Q: The target is the single-strand DNA-binding protein from Pseudonocardiaceae.

Target sequence: MIGNLKIDQRATFAGLVFLSCEAKREMGSDRQATTKDGQLKWEVQVLGAVRNQFGQLSNEVIKVGIVARQNPAEGIAPFTPCELGDFEVGVMEKTKKNPDGTERIVGVTVWFRATEIVLAAGAAGKAA

Starting minibinder sequence: SEYEREFEEILEELRGTGDEEVVRLAKRALRARGDYGKQIELLRRIMRSGNEEAKALAMKAASILIIMAAEELRRQ

Folding the sequences together gives this model.
């Protein structure tokens, strides 16, 4: 089984900017989700500029999971240019059982992960 | 630069749409030159305004600003 895939973010996106960071909550709870070893889970949103195969520009919001002991976006203003450390994507098939006991694929779950938000030297000091 | 010229052309198109809210936001984005974050924020408000023609233009303009900001970051 292939694990998460590494994203070549400079080849995939023409640029990224930070939008927001929130504590990832446990389902149905105000508690922040943690890893088994007690590290906190964060949900980061970034806005990425992309080109399609015809060169047309668009942008999209990407939700990225980061595990860190403290808020990984501390002191970062919205729309600050950034990159993501160890940016990767995971994919999992969704399946359902048929009446005969066989399984069929009914969809795909996609998630993004990174280890940190990377800024230029001194960029954090410019944030309002 | 080529991106800066293209960006300003798009904002002039947005000002010509006849939608008063879009025109107001586009004028504010032009006044915010030098502040990519503010310009991107204003363009995203245009994208959410419900005007489909303006949405496509604002999407392209915001994407250009993201690119210009990333290029500045990489040069420094």
């Amino acid at each position: 089984m292939i694990g998460n895939l590494k994203i070549d973010q400079r080849a995939t996106f023409a640029g990224l900017v930070f939008l927001s960071c929130e504590a990832k909550r446990e389902m149905g709870s105000d508690r922040q989700a943690t890893t088994k070893d007690g590290q906190l889970k964060w949900e980061v949103q970034v806005l990425g500029a992309v080109r399609n195969q015809f060169g047309q520009l668009s942008n999209e919001v990407i939700k990225v999971g980061i595990v860190a002991r403290q808020n990984p976006a501390e002191g970062i203003a919205p729309f600050t240019p950034c990159e993501l450390g160890d940016f990767e994507v995971g994919v999992m098939e969704k399946t359902k059982k048929n009446p005969d006991g066989t399984e069929r694929i009914v969809g795909v779950t996609v998630w993004f992960r990174a280890t940190e938000i990377v800024l230029a030297a001194g960029a954090a000091g410019k944030a309002a | 630069s080529e991106y800066e010229r293209e960006f300003e052309e798009i904002l002039e198109e947005l000002r010509g749409t006849g939608d008063e809210e879009v025109v107001r936001l586009a004028k504010r984005a032009l006044r915010a030159r030098g502040d990519y974050g503010k310009q991107i924020e204003l363009l995203r408000r245009i994208m959410r305004s419900g005007n489909e023609e303006a949405k496509a233009l604002a999407m392209k303009a915001a994407s250009i600003l993201i690119i210009m900001a990333a290029e500045e970051l990489r040069r420094q």

A: All structures and outcomes here are computed predictions, not measurements, and real binding may differ.

Q: Is the prediction a gain, a loss or no change for the binder substitution I66W?

A: A large predicted loss. Binder I66, on helix 4, nestles among target G15, L16, V17, L47, A49 and N59. With tryptophan there, no reliable bound arrangement emerges. The double ring is probably too bulky for this mostly nonpolar patch.

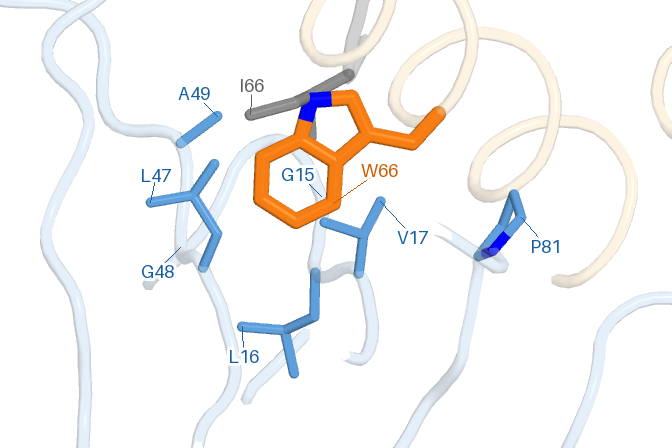
I66W near target G15, L16, V17, L47 and A49, with the old side chain gray, the new one orange and target residues blue. Each close-up shows one of several predicted models, with close polar atoms joined by dashes; some don't hold up in repeat predictions, and the text doesn't count them.

Q: Would I64V be a step backward from the template, meaning the best design so far?

A: Yes, predicted binding worsens. Binder position 64, also on helix 4, only grazes target L57 with either side chain, so the contacts do not explain the decline.

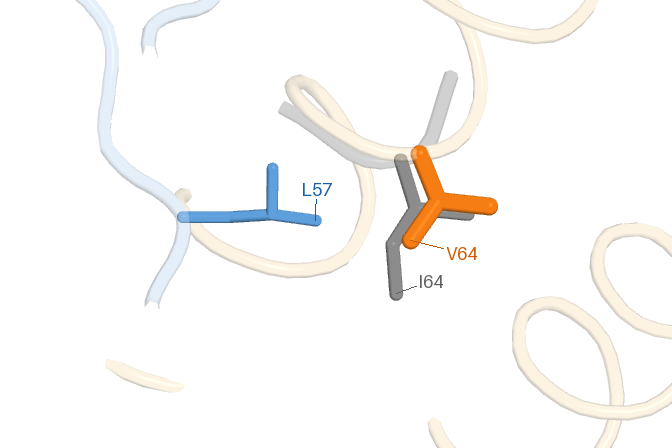
I64V beside target L57.

Q: Would the binder be expected to bind better or worse after I40V+R74W?

A: Worse, apparently. On binder helix 3, valine at 40 still touches target F79. On helix 4, tryptophan at 74 removes a positive charge near target R10, keeps that contact, reaches target A14 and hydrogen-bonds to target E83. The added contacts bring no net benefit, and this pair cannot show which substitution is responsible.

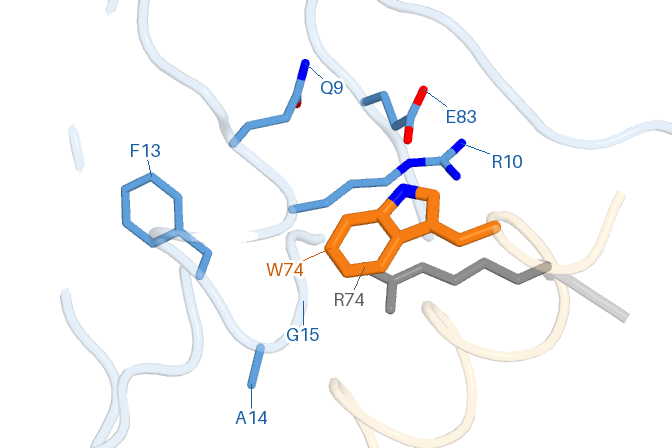
R74W among target R10, A14 and E83.

Q: Is the M59S variant predicted to bind more tightly than the template?

A: Yes, more tightly in the model. Binder M59, on helix 4, lies against target S58 and N59, with its backbone hydrogen-bonded to the latter. Serine gives up the packing but keeps that bond and adds one from its hydroxyl, while binder I66 loses touch with target N59. A small polar residue seems to suit this polar stretch of strand. M59S enters the template.

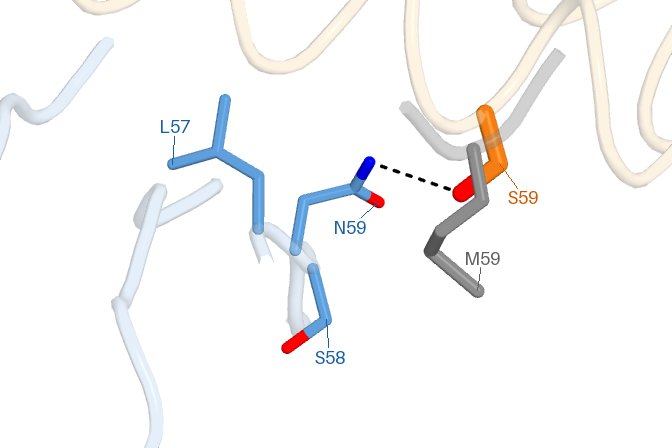
M59S beside target S58 and N59.

Q: If we introduce R74W alone, should we expect the binder to improve?

A: No, expect a decline. Binder R74 sits against target R10 despite their like charges. Tryptophan touches target R10 and E83, this time without a hydrogen bond. Relieving the apparent repulsion does not pay, perhaps because a flexible polar side chain fits these charged surroundings better than a rigid ring.

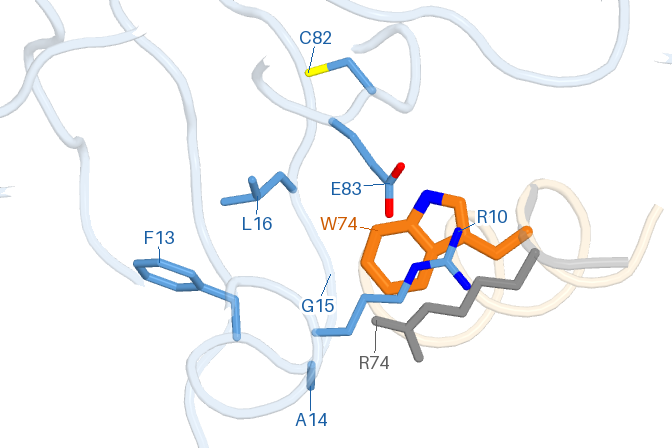
R74W near target R10 and E83.

Q: How does the I40S variant's predicted binding compare with the template's?

A: It is far weaker in the model. Serine at binder position 40 still meets target F79, but neighboring binder E41 no longer does. A small hydroxyl side chain is likely a poor substitute for isoleucine's hydrocarbon surface against an aromatic ring.

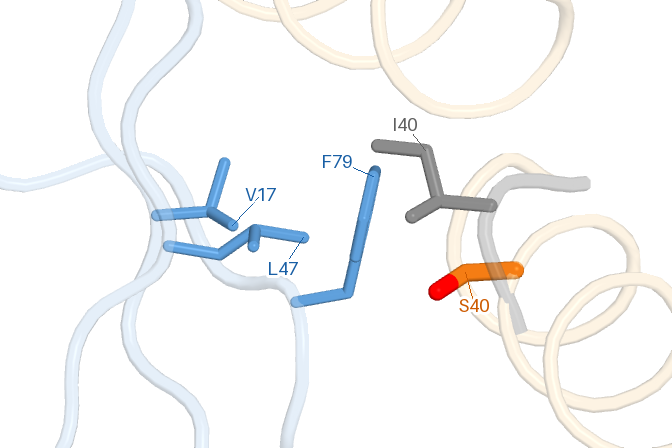
I40S near target V17, L47 and F79.

Q: Gain, loss or no change from S63K+I66Q?

A: A large predicted loss, with no dependable placement on the target. In the template, binder S63, on helix 4, touches target L57 and hydrogen-bonds to target N59 and the backbone of target S58. Lysine may be too long for that arrangement, while glutamine brings an amide into the nonpolar patch around binder position 66. Either or both could be responsible.

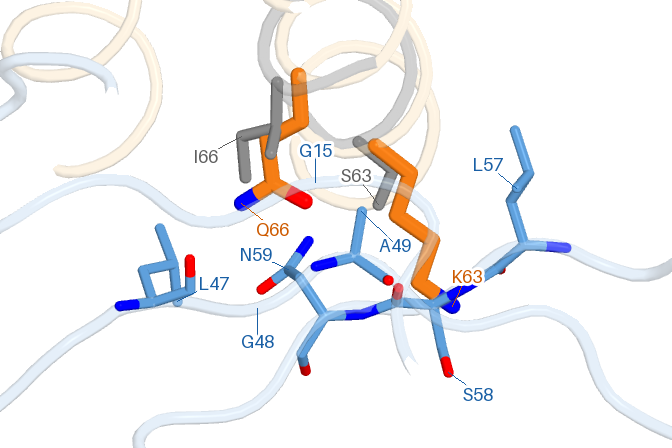
S63K+I66Q laid onto the earlier design's pose, near target L47, A49, L57, S58 and N59.

Q: Would I66S set the binder back?

A: Yes, predicted binding worsens sharply, and the complex is again uncertain. Serine probably cannot fill the space that binder I66 occupies against target G15, L16, V17, L47 and A49. Together with I66W, this suggests that the site needs a nonpolar side chain of moderate size.

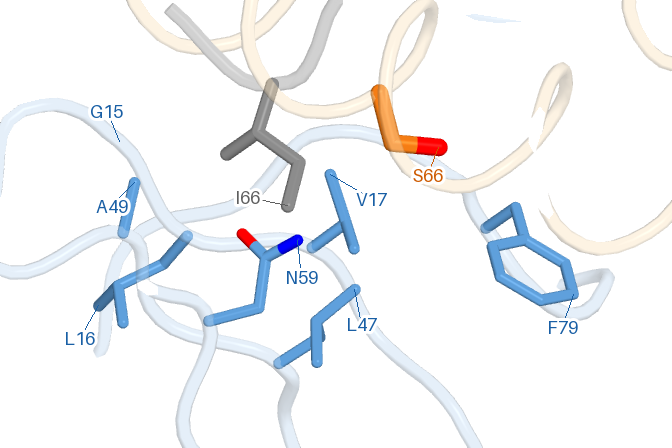
I66S among target G15, L16, V17, L47 and A49.

Q: Should binding be better or worse after S59T?

A: Neither, it is predicted to be similar. Threonine at binder position 59 keeps the backbone hydrogen bond to target N59, loses the side-chain one and gains contact with target S58. The hydroxyl's bond therefore looks replaceable, and compactness may matter more. The template keeps serine.

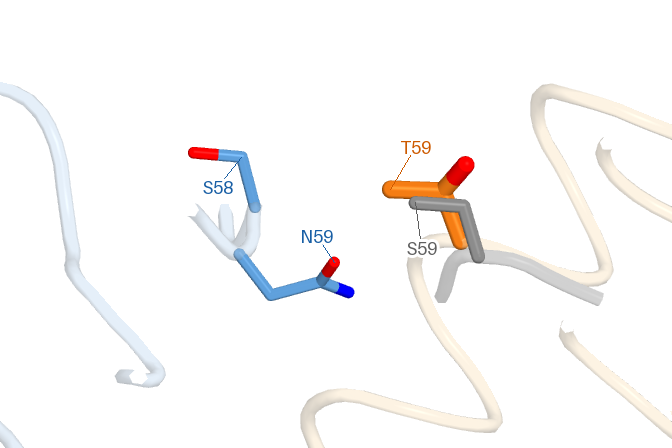
S59T beside target S58 and N59.

Q: Does the model have the L73F variant binding more tightly than the template?

A: Yes, tighter binding is predicted. Binder L73, near the end of helix 4, rests against target P81, C82 and A120. Phenylalanine retains these and extends to target E83, V118 and L119. Its broad ring plausibly covers more of this largely nonpolar surface. L73F is carried forward.

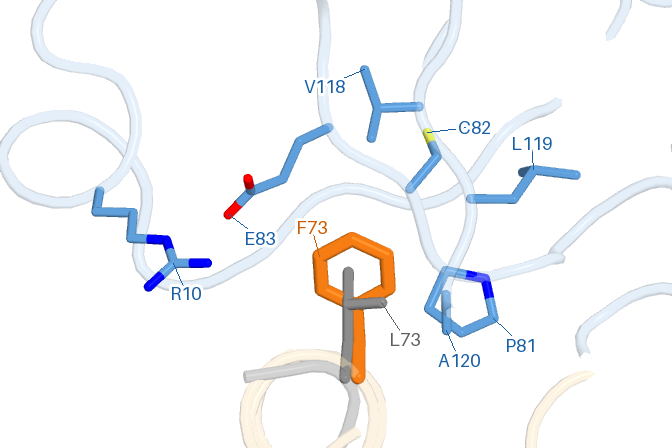
L73F among target P81, C82, E83, V118, L119 and A120.

Q: With S63D, should we expect an improvement?

A: No, expect a steep decline. Aspartate at binder position 63 touches target L57 and S58 and still hydrogen-bonds to target N59, but the bond to the target S58 backbone disappears. Binder S59 also loses its backbone bond to target N59, and binder I66 loses contact with target L16. In this template, aspartate seems to unsettle how helix 4 sits.

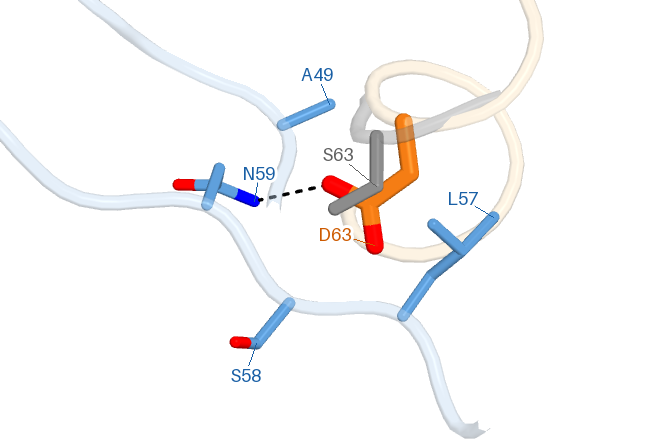
S63D near target L57, S58 and N59.

Q: Describe the predicted binding of the I40M variant relative to the template.

A: It is expected to bind more weakly. Methionine at binder position 40 still meets target F79, but binder E41 loses that contact, as it does with I40S. Being nonpolar is apparently not enough, and isoleucine's compact, branched shape may matter too.

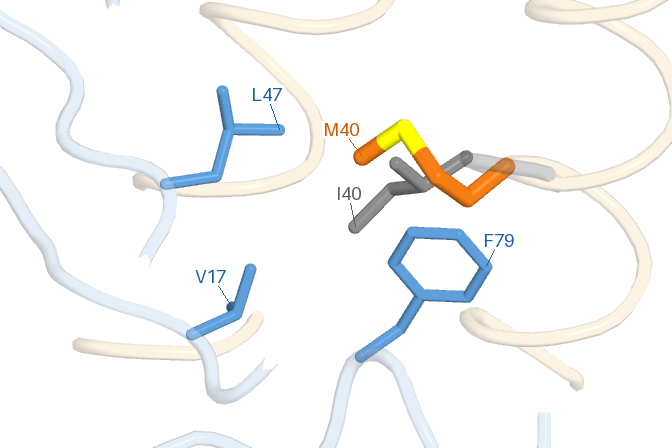
I40M near target V17, L47 and F79.

Q: Is S59Q a gain, a loss or no change?

A: A predicted loss. Glutamine at binder position 59 touches target S58 and keeps only the backbone hydrogen bond to target N59. Threonine does the same without penalty, so contacts alone do not explain this. Length may, since both methionine and glutamine fare worse than serine.

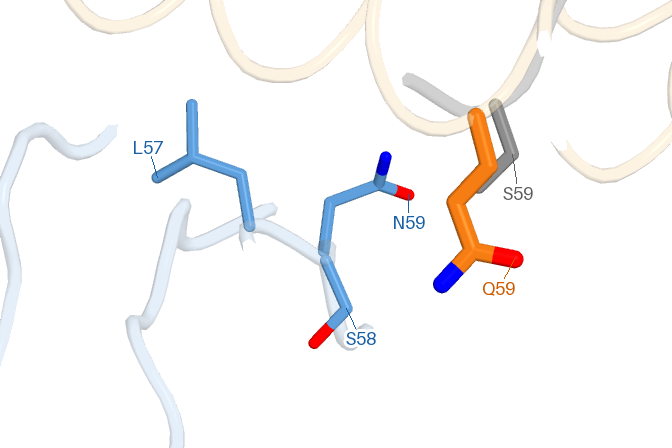
S59Q beside target L57, S58 and N59.

Q: Would G37K+F73I be a step backward?

A: Yes, a large one in the prediction. On binder helix 3, G37 only brushes target F79, whereas lysine contacts target F79 and T80. Isoleucine at binder position 73 keeps just target P81 and A120 from the ring's wide footprint. Binder R74 trades a hydrogen bond with the target A14 backbone for a salt bridge with target E83, and binder Q76 leaves target A120. The reduced coverage is a plausible cause, but neither substitution is isolated.

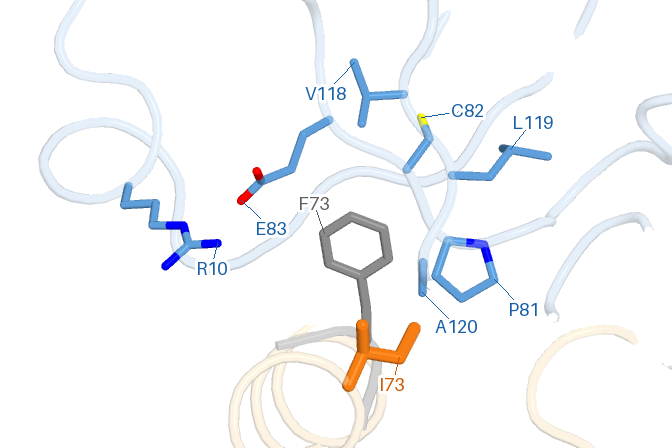
F73I near target P81, C82, E83, V118, L119 and A120.

Q: Would the binder fare better or worse after I64T?

A: Worse, according to the model. Threonine at binder position 64 only skims target L57, as isoleucine does, so the contacts again offer no explanation. Both threonine and valine are smaller and somewhat less helix-favoring, so the cost might lie within the binder's own fold.

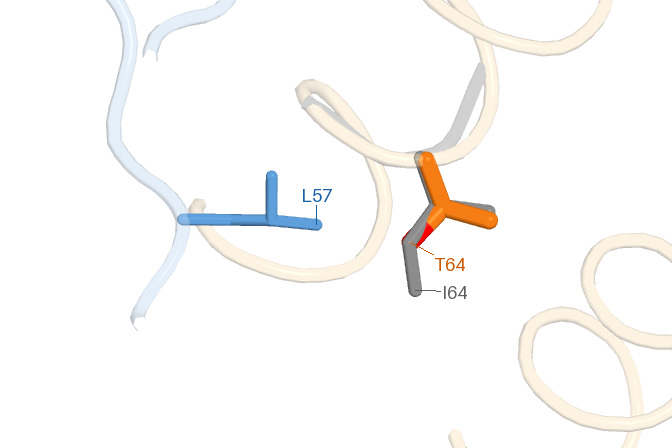
I64T beside target L57.

Q: Is the R44W+S63D variant expected to bind more tightly than the template?

A: Yes, more tightly in the prediction. On binder helix 3, R44 touches only target F79, while tryptophan spans target F79 and L47. Binder D63 contacts target L57, S58 and N59, now keeping both of serine's hydrogen bonds. Binder S59 loses its backbone bond, and binder I66 and Q76 lose target V17 and A120, respectively.

S63D alone is strongly unfavorable on the same template, so adding W44 makes the difference, probably by laying its ring across nonpolar surface. R44W is not tested alone, and both substitutions join the template.

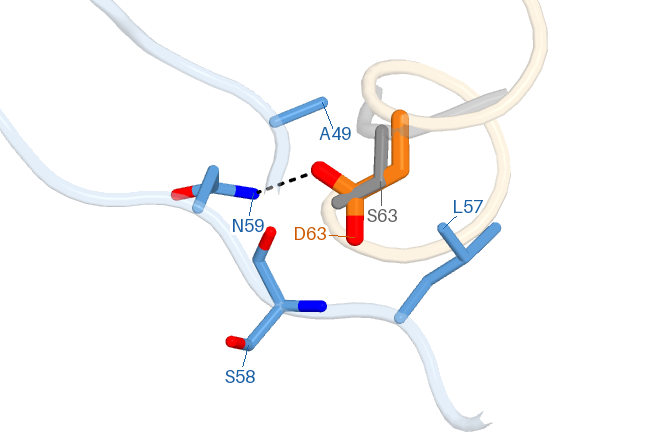
S63D beside target L57, S58 and N59.

Q: If we introduce D63S+F73M, should the binder improve?

A: No, expect no meaningful change. Serine at binder position 63 keeps both hydrogen bonds but sheds aspartate's packing. Methionine at 73 holds target C82, E83, L119 and A120 but loses target V118. Binder S59 regains its backbone bond, binder I66 regains target V17, and binder R74 forms a salt bridge with target E83. These shifts may balance out, and the template stands.

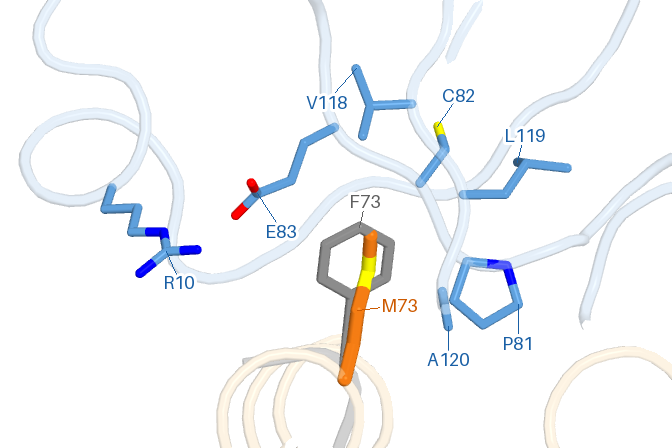
F73M near target C82, E83, V118, L119 and A120.

Q: How is the A70P+R74T variant predicted to bind next to the template?

A: Far more weakly in the model, which finds no convincing complex. Binder A70 lies within helix 4, just brushing target A14 and G15, and proline there probably distorts the helix. Threonine at 74 is likely too short to reproduce arginine's contact with target R10 and its hydrogen bond to the target A14 backbone. The two effects cannot be separated.

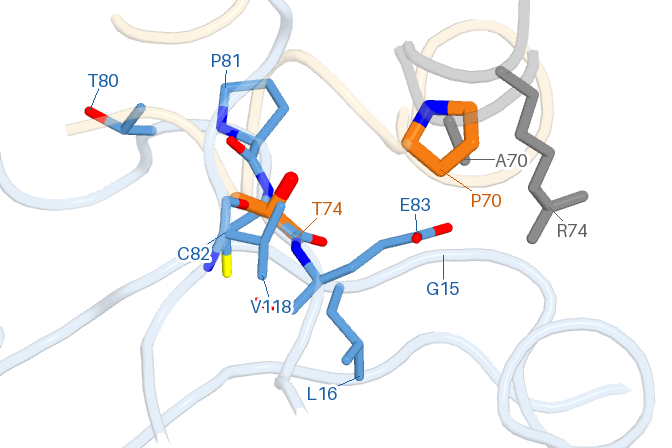
A70P+R74T laid onto the earlier design's pose, near target G15, P81, C82 and E83.

Q: Gain, loss or no change from F73M alone?

A: No real change is predicted. Methionine at binder position 73 keeps target C82, E83 and A120, picks up target P81 and loses target V118 and L119, while binder R74 again pairs with target E83. A long, flexible nonpolar side chain can apparently stand in for the ring. Since the outcome is similar with or without D63S, aspartate at 63 seems to add little. The template keeps F73.

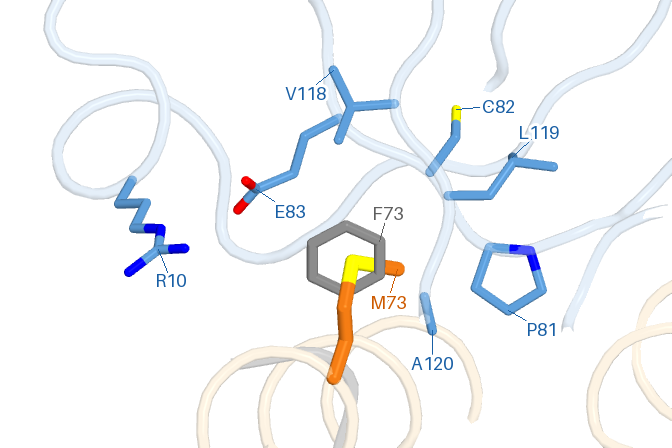
F73M among target P81, C82, E83, V118, L119 and A120.

Q: Which design is best overall?

A: The one carrying R44W+M59S+S63D+L73F. It is predicted to bind far better than the starting design, with a confidently modelled interface.

Final sequence: SEYEREFEEILEELRGTGDEEVVRLAKRALRARGDYGKQIELLWRIMRSGNEEAKALASKAADILIIMAAEEFRRQ

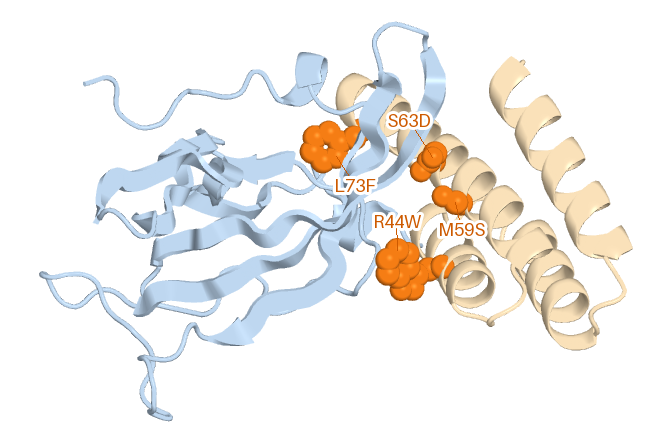
The final complex, with the target pale blue, the binder pale orange and side chains that differ from the start as orange spheres.

Q: What does this target want from a binder?

A: The predictions favor helix 4 lying along the target's strands, with isoleucine at binder position 66 against target G15, L16, L47 and A49, and phenylalanine or methionine at 73 near target C82, E83 and A120. By target S58 and N59, they favor small polar binder residues: serine or threonine at 59, and serine at 63, with aspartate tolerated alongside W44. On helix 3, they favor binder I40 against target F79 and W44 spanning target L47 and F79.

Binder R74 is worth keeping despite nearby target R10, as is binder I64 despite its minimal contact. Binder Y3, I67 and A69 meet target R51, L57 and P81, respectively, but their preferences are untested.

The predictions argue against tryptophan or serine at binder position 66, long side chains at 59, serine or methionine at 40, and tryptophan at 74. Proline within helix 4 also looks risky, though it appears only in a pair. Extra contacts alone do not ensure better predicted binding, as each side chain's size and chemistry must also suit its site.